# Shaping a nanobody against a NifU C-terminal domain

A phenylalanine sits beside a methionine and a leucine in the largely helical binding site of the target, NIF system FeS cluster assembly NifU C-terminal domain-containing protein. The binder is a nanobody. All structures and outcomes here come from comparing computed models, and none is measured.

Target sequence: MTVSETIIEDALETMRPFLKKDGGDVELVSYENKVVTLKLLGACSTCSISHFTMKAGLEETIKNMLPEVLEVLAVE

Starting nanobody: QLQLVESGGGLVQAGGSLRLSCTASGSTSLMGWFRQGPGKEREFVAYIIIILDRIYYADSVKGRFTISRDNAKNTLYLQMNSLKSEDTAVYYCAALDPSLRFSWVWGKGTRVTVSS

Structure prediction before any mutation:
Amino acid sequence: MTVSETIIEDALETMRPFLKKDGGDVELVSYENKVVTLKLLGACSTCSISHFTMKAGLEETIKNMLPEVLEVLAVE
Amino acid sequence: QLQLVESGGGLVQAGGSLRLSCTASGSTSLMGWFRQGPGKEREFVAYIIIILDRIYYADSVKGRFTISRDNAKNTLYLQMNSLKSEDTAVYYCAALDPSLRFSWVWGKGTRVTVSS
């Protein structure tokens, strides 16, 4: 795992306690060409709104911790 | 809402030292320092991932700056040594705010000016 991927994993760890309270989790799929791809996991009661809010917060945290990141994508 | 107050900025000669403080109104999993120099975008300086007890520094400050914290006072410090003119910036404390769910909170900033 690269230094950049380690930083991304650390970012995810800071947020996992909050995700798990809502029955969710997150997985790093890939980091290529300065694009982070995440998989959002778990239950969703208002799926598109809840996942959109989670993705926005994850993106802000990742970009603050690893500023070279151009984009954060979520896949299902 | 988590509140952050910075202090310790000032004017210092190149080669000198300065210590910044940031006091948080409560606990957080992640705190750090960012800075914005004249005509530049805001950039990270150093952060501590409190939940993991892990510290990262920007390459431009490694070996010169040291981040530390006092848990009893909810206070984050940035010790800045061997200051250079390019370190001139407004320094912002920032933290992940658990009460705003995945949102970051920023202090108002403290100015550091390094004269040659």

Residues are numbered sequentially along each chain, without an antibody numbering scheme. Every edit is to the binder, and each mutant is built on the current lead, initially the starting nanobody.

## Mutant 1

Problem: Binder L96 grazes the target, F102 packs against target M15, F18, L19, M54 and G57, and W104 meets target E60, T61 and N64. Is L96D/F102L/W104T predicted to be affinity-enhancing, affinity-reducing or affinity-neutral?

Solution: Strongly affinity-reducing in the model, with no reliable placement. Shrinking two aromatics and adding a charge probably disrupts hydrophobic packing, though the edits cannot be judged separately.

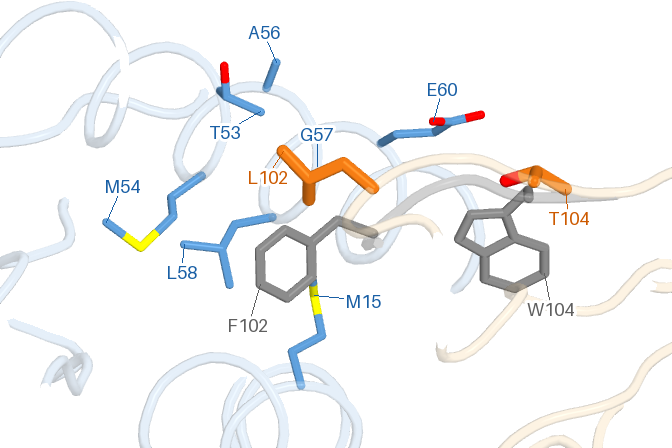
F102L/W104T overlaid on the lead's pose near target M15, G57 and E60, with old side chains gray, new ones orange and target residues blue. Dashes in these pictures mark polar contacts in a single prediction; a bond that most other predictions lack is treated as absent in the text.

## Mutant 2

Problem: Binder Y47 rests on target M65 and hydrogen-bonds to its backbone. True or false: Y47D strengthens predicted binding.

Solution: False; predicted binding gets much weaker, and the docking becomes uncertain. Aspartate is probably too short for that bond and too polar to cover methionine.

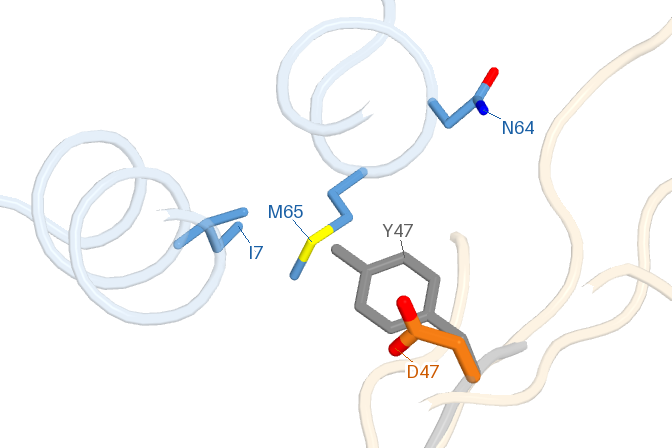
Y47D overlaid on the lead's pose near target I7, N64 and M65.

## Mutant 3

Problem: Binder L30 touches target T14 and M65. Would swapping the current lead for the L30I mutant improve our hit?

Solution: Yes, a large predicted improvement, and it becomes the current lead. I30 keeps both partners, while binder I51 gains target P17. Isoleucine's branch near the backbone may fit better, but contacts alone do not explain so large a gain.

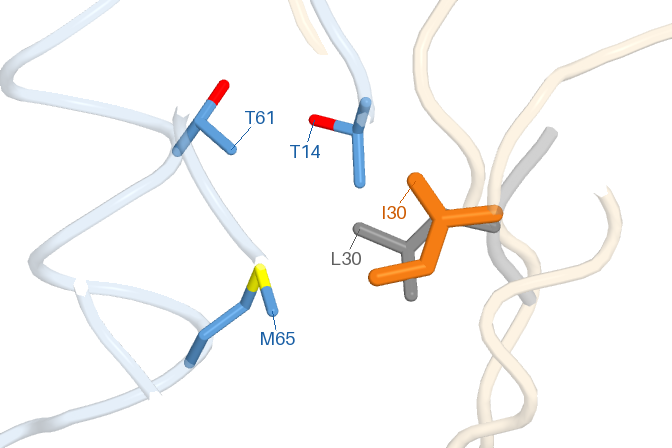
L30I beside target T14, T61 and M65.

## Mutant 4

Problem: Binder Y47 bonds to target M65, binder I49 touches target D10 and M65, and P98 meets target F18. How does Y47M/I49R/P98Y alter the interaction?

Solution: The predicted interaction is greatly diminished, with no dependable binding mode. Losing tyrosine's hydroxyl or crowding in larger side chains could be responsible.

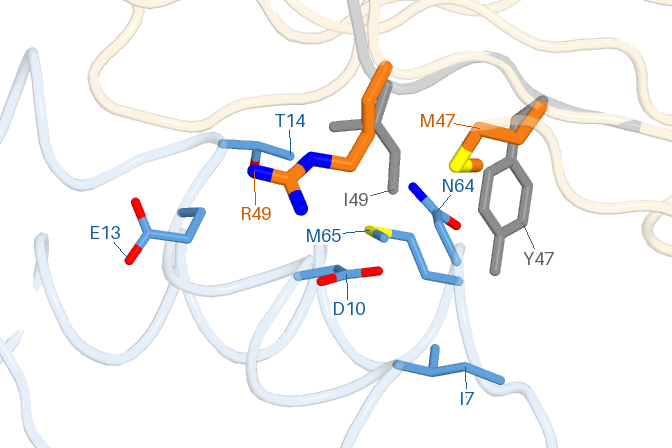
Y47M/I49R overlaid on the lead's pose near target D10, T14 and M65.

## Mutant 5

Problem: In the current lead, L96 lies against target T14 and F18. Is binding lost with L96N?

Solution: No, predicted binding is about the same, and the lead stays. N96 hydrogen-bonds to target T61, while binder S29 loses its bond and packing with target T14, and I51 leaves target P17. The new bond may offset those losses.

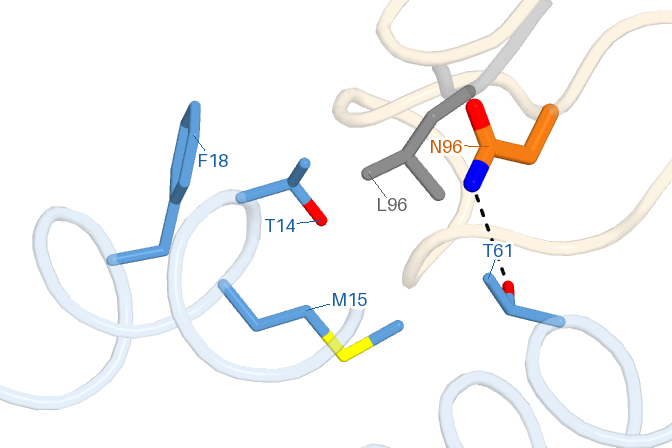
L96N among target T14, M15, F18 and T61.

## Mutant 6

Problem: Binder I51 touches target E13, T14 and P17, F102 contacts target M15, F18, L19 and I49, and S103 brushes target E60. Does I51P/F102P/S103N enhance, reduce or preserve affinity?

Solution: It reduces predicted affinity. P51 and N103 find no lasting partner, and P102 keeps only target M15 and F18. The prolines likely cover less surface and may constrain their loops.

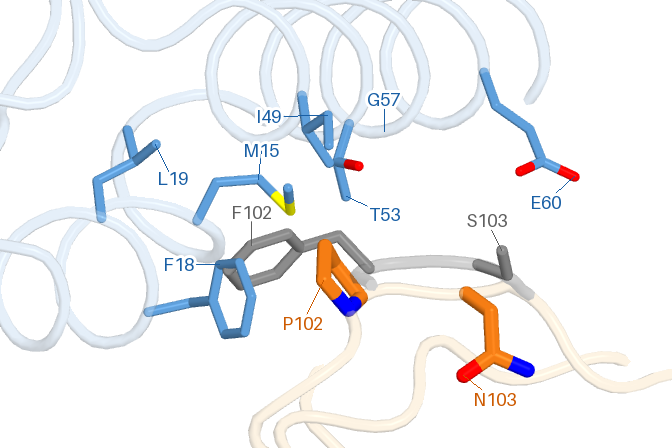
F102P/S103N near target M15, F18, L19 and E60.

## Mutant 7

Problem: Binder R54 forms a salt bridge with target D10, Y56 hydrogen-bonds to that aspartate, and F102 covers the hydrophobic patch around target F18. True or false: R54H/Y56L/F102L strengthens binding.

Solution: False; modelled binding gets far weaker, and no trustworthy complex emerges. Removing both polar partners of target D10 is a plausible cause, although the smaller residue at binder position 102 may contribute.

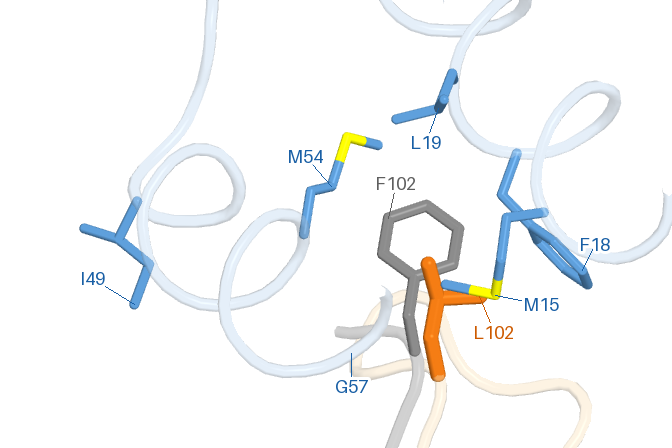
F102L beside target M15, F18 and L19.

## Mutant 8

Problem: Binder R54 lies against target D10 and pairs with its charge. Would R54N improve on the current lead?

Solution: No, it is a large predicted setback. N54 hydrogen-bonds to target D10, but the salt bridge and packing disappear. A short, neutral amide apparently cannot replace arginine's charge and reach.

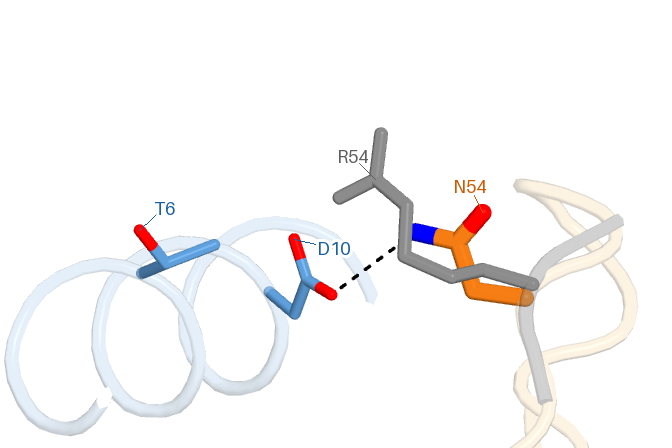
R54N near target T6 and D10.

## Mutant 9

Problem: Binder F102 nestles against target M15, F18, L19 and I49. How does F102G alter the interaction?

Solution: The computed interaction is sharply diminished, and the binder cannot be placed with confidence. Glycine has no side chain, so it presumably leaves this hydrophobic patch uncovered.

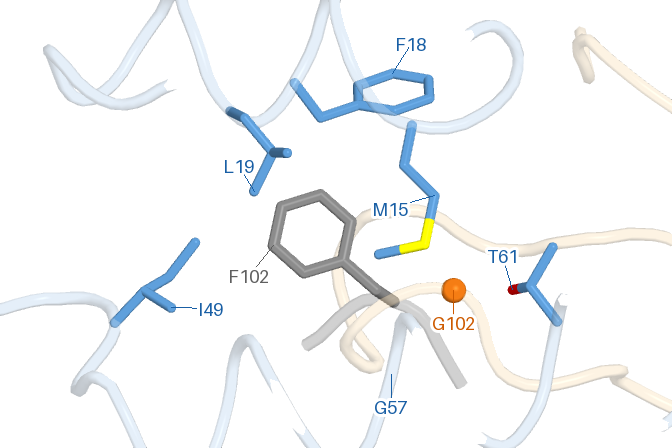
F102G overlaid on the lead's pose near target M15, F18, L19 and I49.

## Mutant 10

Problem: Binder Y47 hydrogen-bonds to the target M65 backbone and Y56 to target D10, while S103 skims target E60. Is binding lost with Y47F/Y56F/S103G?

Solution: Yes, predicted binding declines steeply, leaving no reliable arrangement. Both rings survive without their hydroxyls, which suggests that the hydrogen bonds matter, though glycine may also loosen its loop.

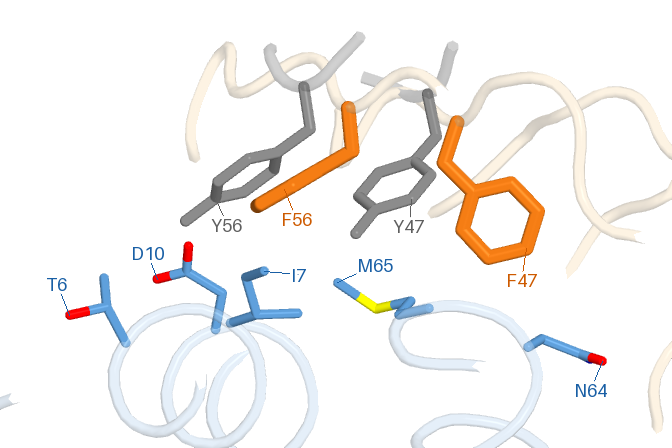
Y47F/Y56F near target I7, D10 and M65.

## Mutant 11

Problem: Binder S29 touches target T14 and hydrogen-bonds to its backbone. Is S29A affinity-enhancing, affinity-reducing or affinity-neutral?

Solution: Affinity-reducing, by prediction. A29 hardly reaches target T14, binder I51 and L96 lose that threonine, and I51 also loses target P17. Mutant 5 gives up the serine's bond without penalty, so the wider loss of packing may matter more.

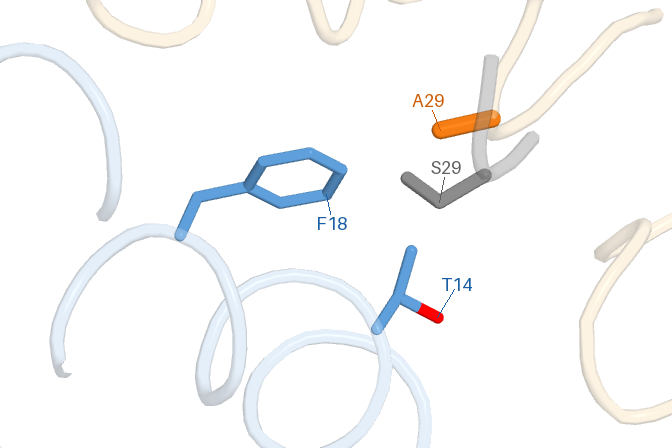
S29A beside target T14 and F18.

## Mutant 12

Problem: Binder S29 bonds to target T14, L96 touches target T14 and F18, and S103 grazes target E60. True or false: S29I/L96D/S103R strengthens binding.

Solution: False; predicted binding gets weaker. I29 contacts target T14 and F18, and target E60 gains a salt bridge from R103 and a backbone hydrogen bond from binder W104. However, D96 has no steady partner, and binder I30, I51 and F102 lose target M65, P17 and L19, respectively. Lost packing may outweigh the new bonds.

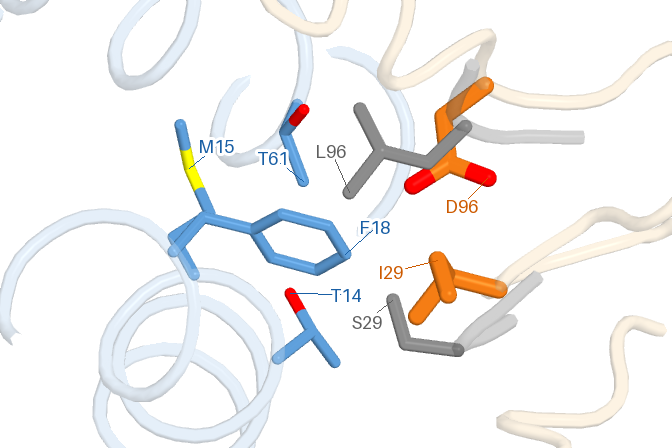
S29I/L96D near target T14, M15, F18 and T61.

## Mutant 13

Problem: Binder R54 pairs with target D10, F102 covers the target F18 patch, and W104 hydrogen-bonds to target T61. Would switching to R54Y/F102Y/W104A improve our hit?

Solution: No, it is a major predicted setback, with no credible docking. Losing a charge, adding a hydroxyl at a hydrophobic patch and removing a broad ring could each contribute.

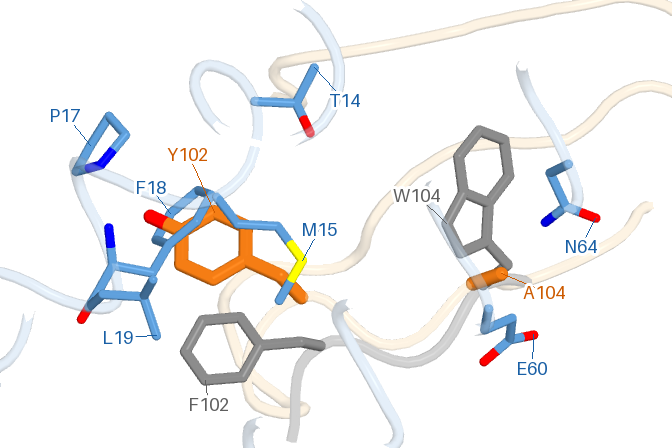
F102Y/W104A overlaid on the lead's pose near target M15, F18, E60 and N64.

## Mutant 14

Problem: Binder I49 touches target D10 and M65, L52 touches target D10 and E13, and F102 occupies the target F18 patch. What does I49L/L52I/F102L do to the interaction?

Solution: The modelled interaction is diminished. L49 keeps both partners, but I52 retains only target D10, and L102 only target M15 and F18. Binder S29 trades target T14 for F18, and I30 loses target M65. Even conservative edits seem to thin the packing when combined.

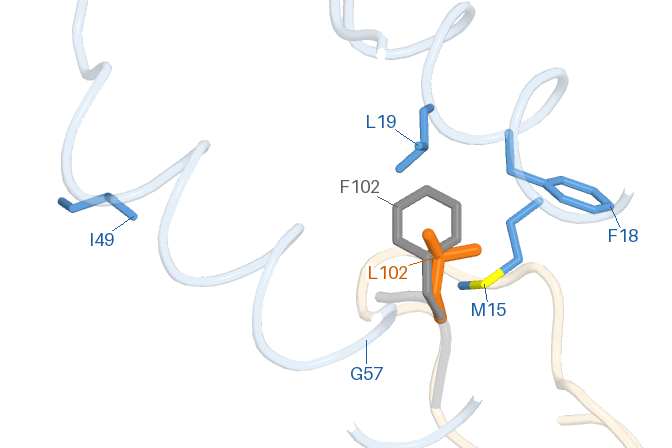
F102L near target M15, F18, L19 and I49.

## Mutant 15

Problem: Binder S29 bonds to target T14, R101 brushes target T53 and G57, and S103 skims target E60. Is binding lost with S29L/R101Y/S103R?

Solution: No, predicted binding is gained, and this becomes the current lead. L29 meets target F18 and Y101 meets target T53, while R103 has no stable contact. Binder I49 gains target T14, L96 shifts from target T14 to M15, and I51 loses target P17. Added hydrophobic packing may explain the gain, but no single edit can take the credit.

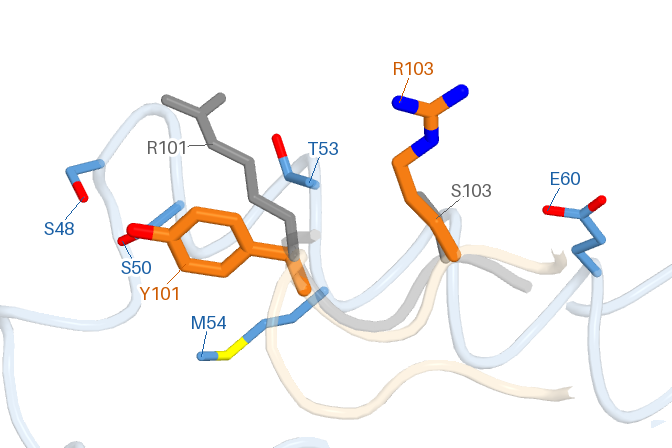
R101Y/S103R near target T53, M54 and E60.

## Mutant 16

Problem: Binder L52 spans target D10 and E13. Does L52I enhance, reduce or preserve affinity?

Solution: It reduces computed affinity. I52 reaches only target D10, and target T14 loses binder I51 while gaining binder L29. Leucine branches farther from the backbone, which probably helps it reach the neighbouring glutamate.

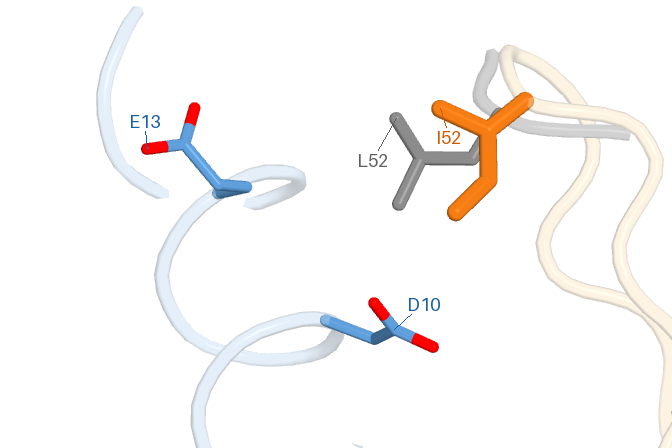
L52I beside target D10 and E13.

## Mutant 17

Problem: Binder L29 touches target F18, I30 touches target T14 and M65, and L96 touches target M15. True or false: L29V/I30L/L96F strengthens binding.

Solution: False; expected binding gets much weaker. All those contacts persist, with V29 adding target T14 and F96 adding target F18, so contacts do not explain the drop. Undoing the favourable L30I edit is a likely contributor, though it is not isolated here.

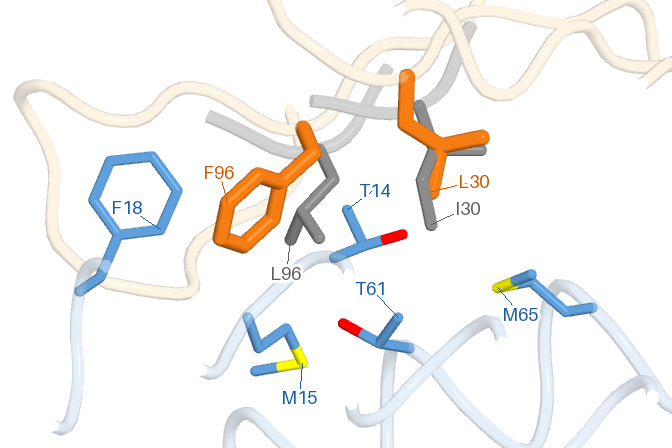
I30L/L96F among target T14, M15, F18 and M65.

## Mutant 18

Problem: Binder P98 rests on target F18. Would P98M improve on the current lead?

Solution: No, it is a predicted setback. M98 still meets target F18, while target T14 exchanges binder I49 for binder L29. Proline's rigid ring may hold the loop in a shape that flexible methionine cannot maintain.

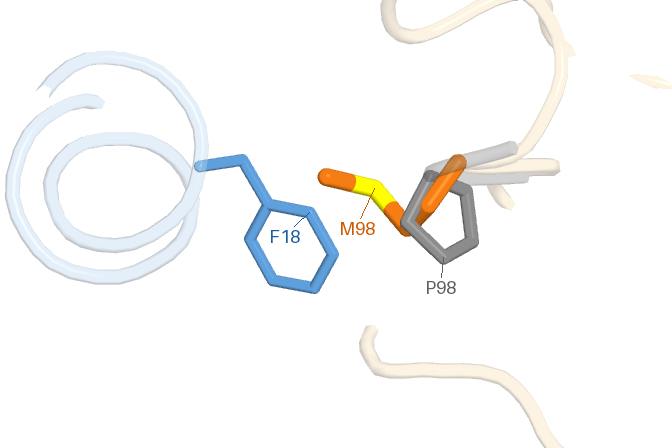
P98M beside target F18.

## Mutant 19

Problem: In the current lead, F102 contacts target M15, F18, L19 and G57. How does F102G alter the interaction in this setting?

Solution: The predicted interaction is diminished, though less severely than in mutant 9. G102 only grazes target M15, G57 and T61, and target T14 again exchanges binder I49 for L29. Binder Y101 now reaches target F18, perhaps partly standing in for the missing ring.

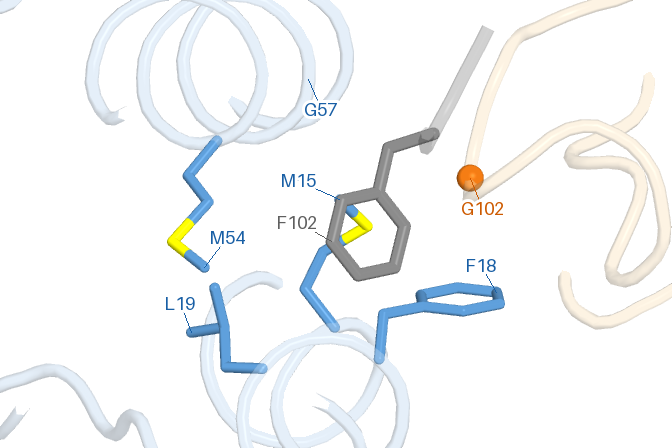
F102G near target M15, F18, L19 and G57.

## What this target wants from a binder

The best design is mutant 15, which carries S29L/L30I/R101Y/S103R relative to the start. It is predicted to bind far better than the starting nanobody, and its interface is modelled with moderate confidence.

Final nanobody: QLQLVESGGGLVQAGGSLRLSCTASGSTLIMGWFRQGPGKEREFVAYIIIILDRIYYADSVKGRFTISRDNAKNTLYLQMNSLKSEDTAVYYCAALDPSLYFRWVWGKGTRVTVSS

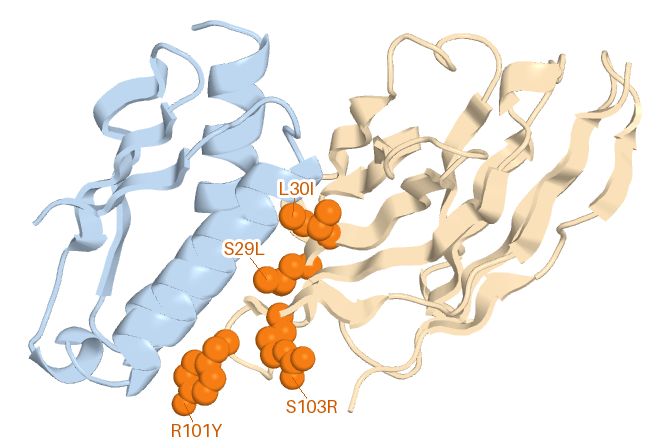
The whole final complex, with the target pale blue, the binder pale orange and side chains that differ from the start as orange spheres.

The predictions favour hydrophobic cover for target M15, F18 and L19, supplied by binder F102 with support from P98 and L29. Isoleucine is much preferred to leucine at binder position 30, against target T14 and M65, whereas leucine is preferred at 52, against target D10 and E13. Binder position 96 tolerates asparagine as well as leucine in the setting tested. L29, Y101 and R103 are supported only as a group.

Around that packing, the models favour a long, positive side chain at binder position 54 for target D10, and tyrosines at 47 and 56 to hydrogen-bond with the target's M65 backbone and D10. Binder W104 lays a broad ring across target E60, T61 and N64. The evidence for Y56 and W104 comes only from combined edits.

The predictions argue against aspartate at binder position 47, asparagine at 54, alanine at 29, methionine at 98 and removal of the ring at 102. They also caution against treating leucine and isoleucine as interchangeable, or assuming that a new contact means a better design.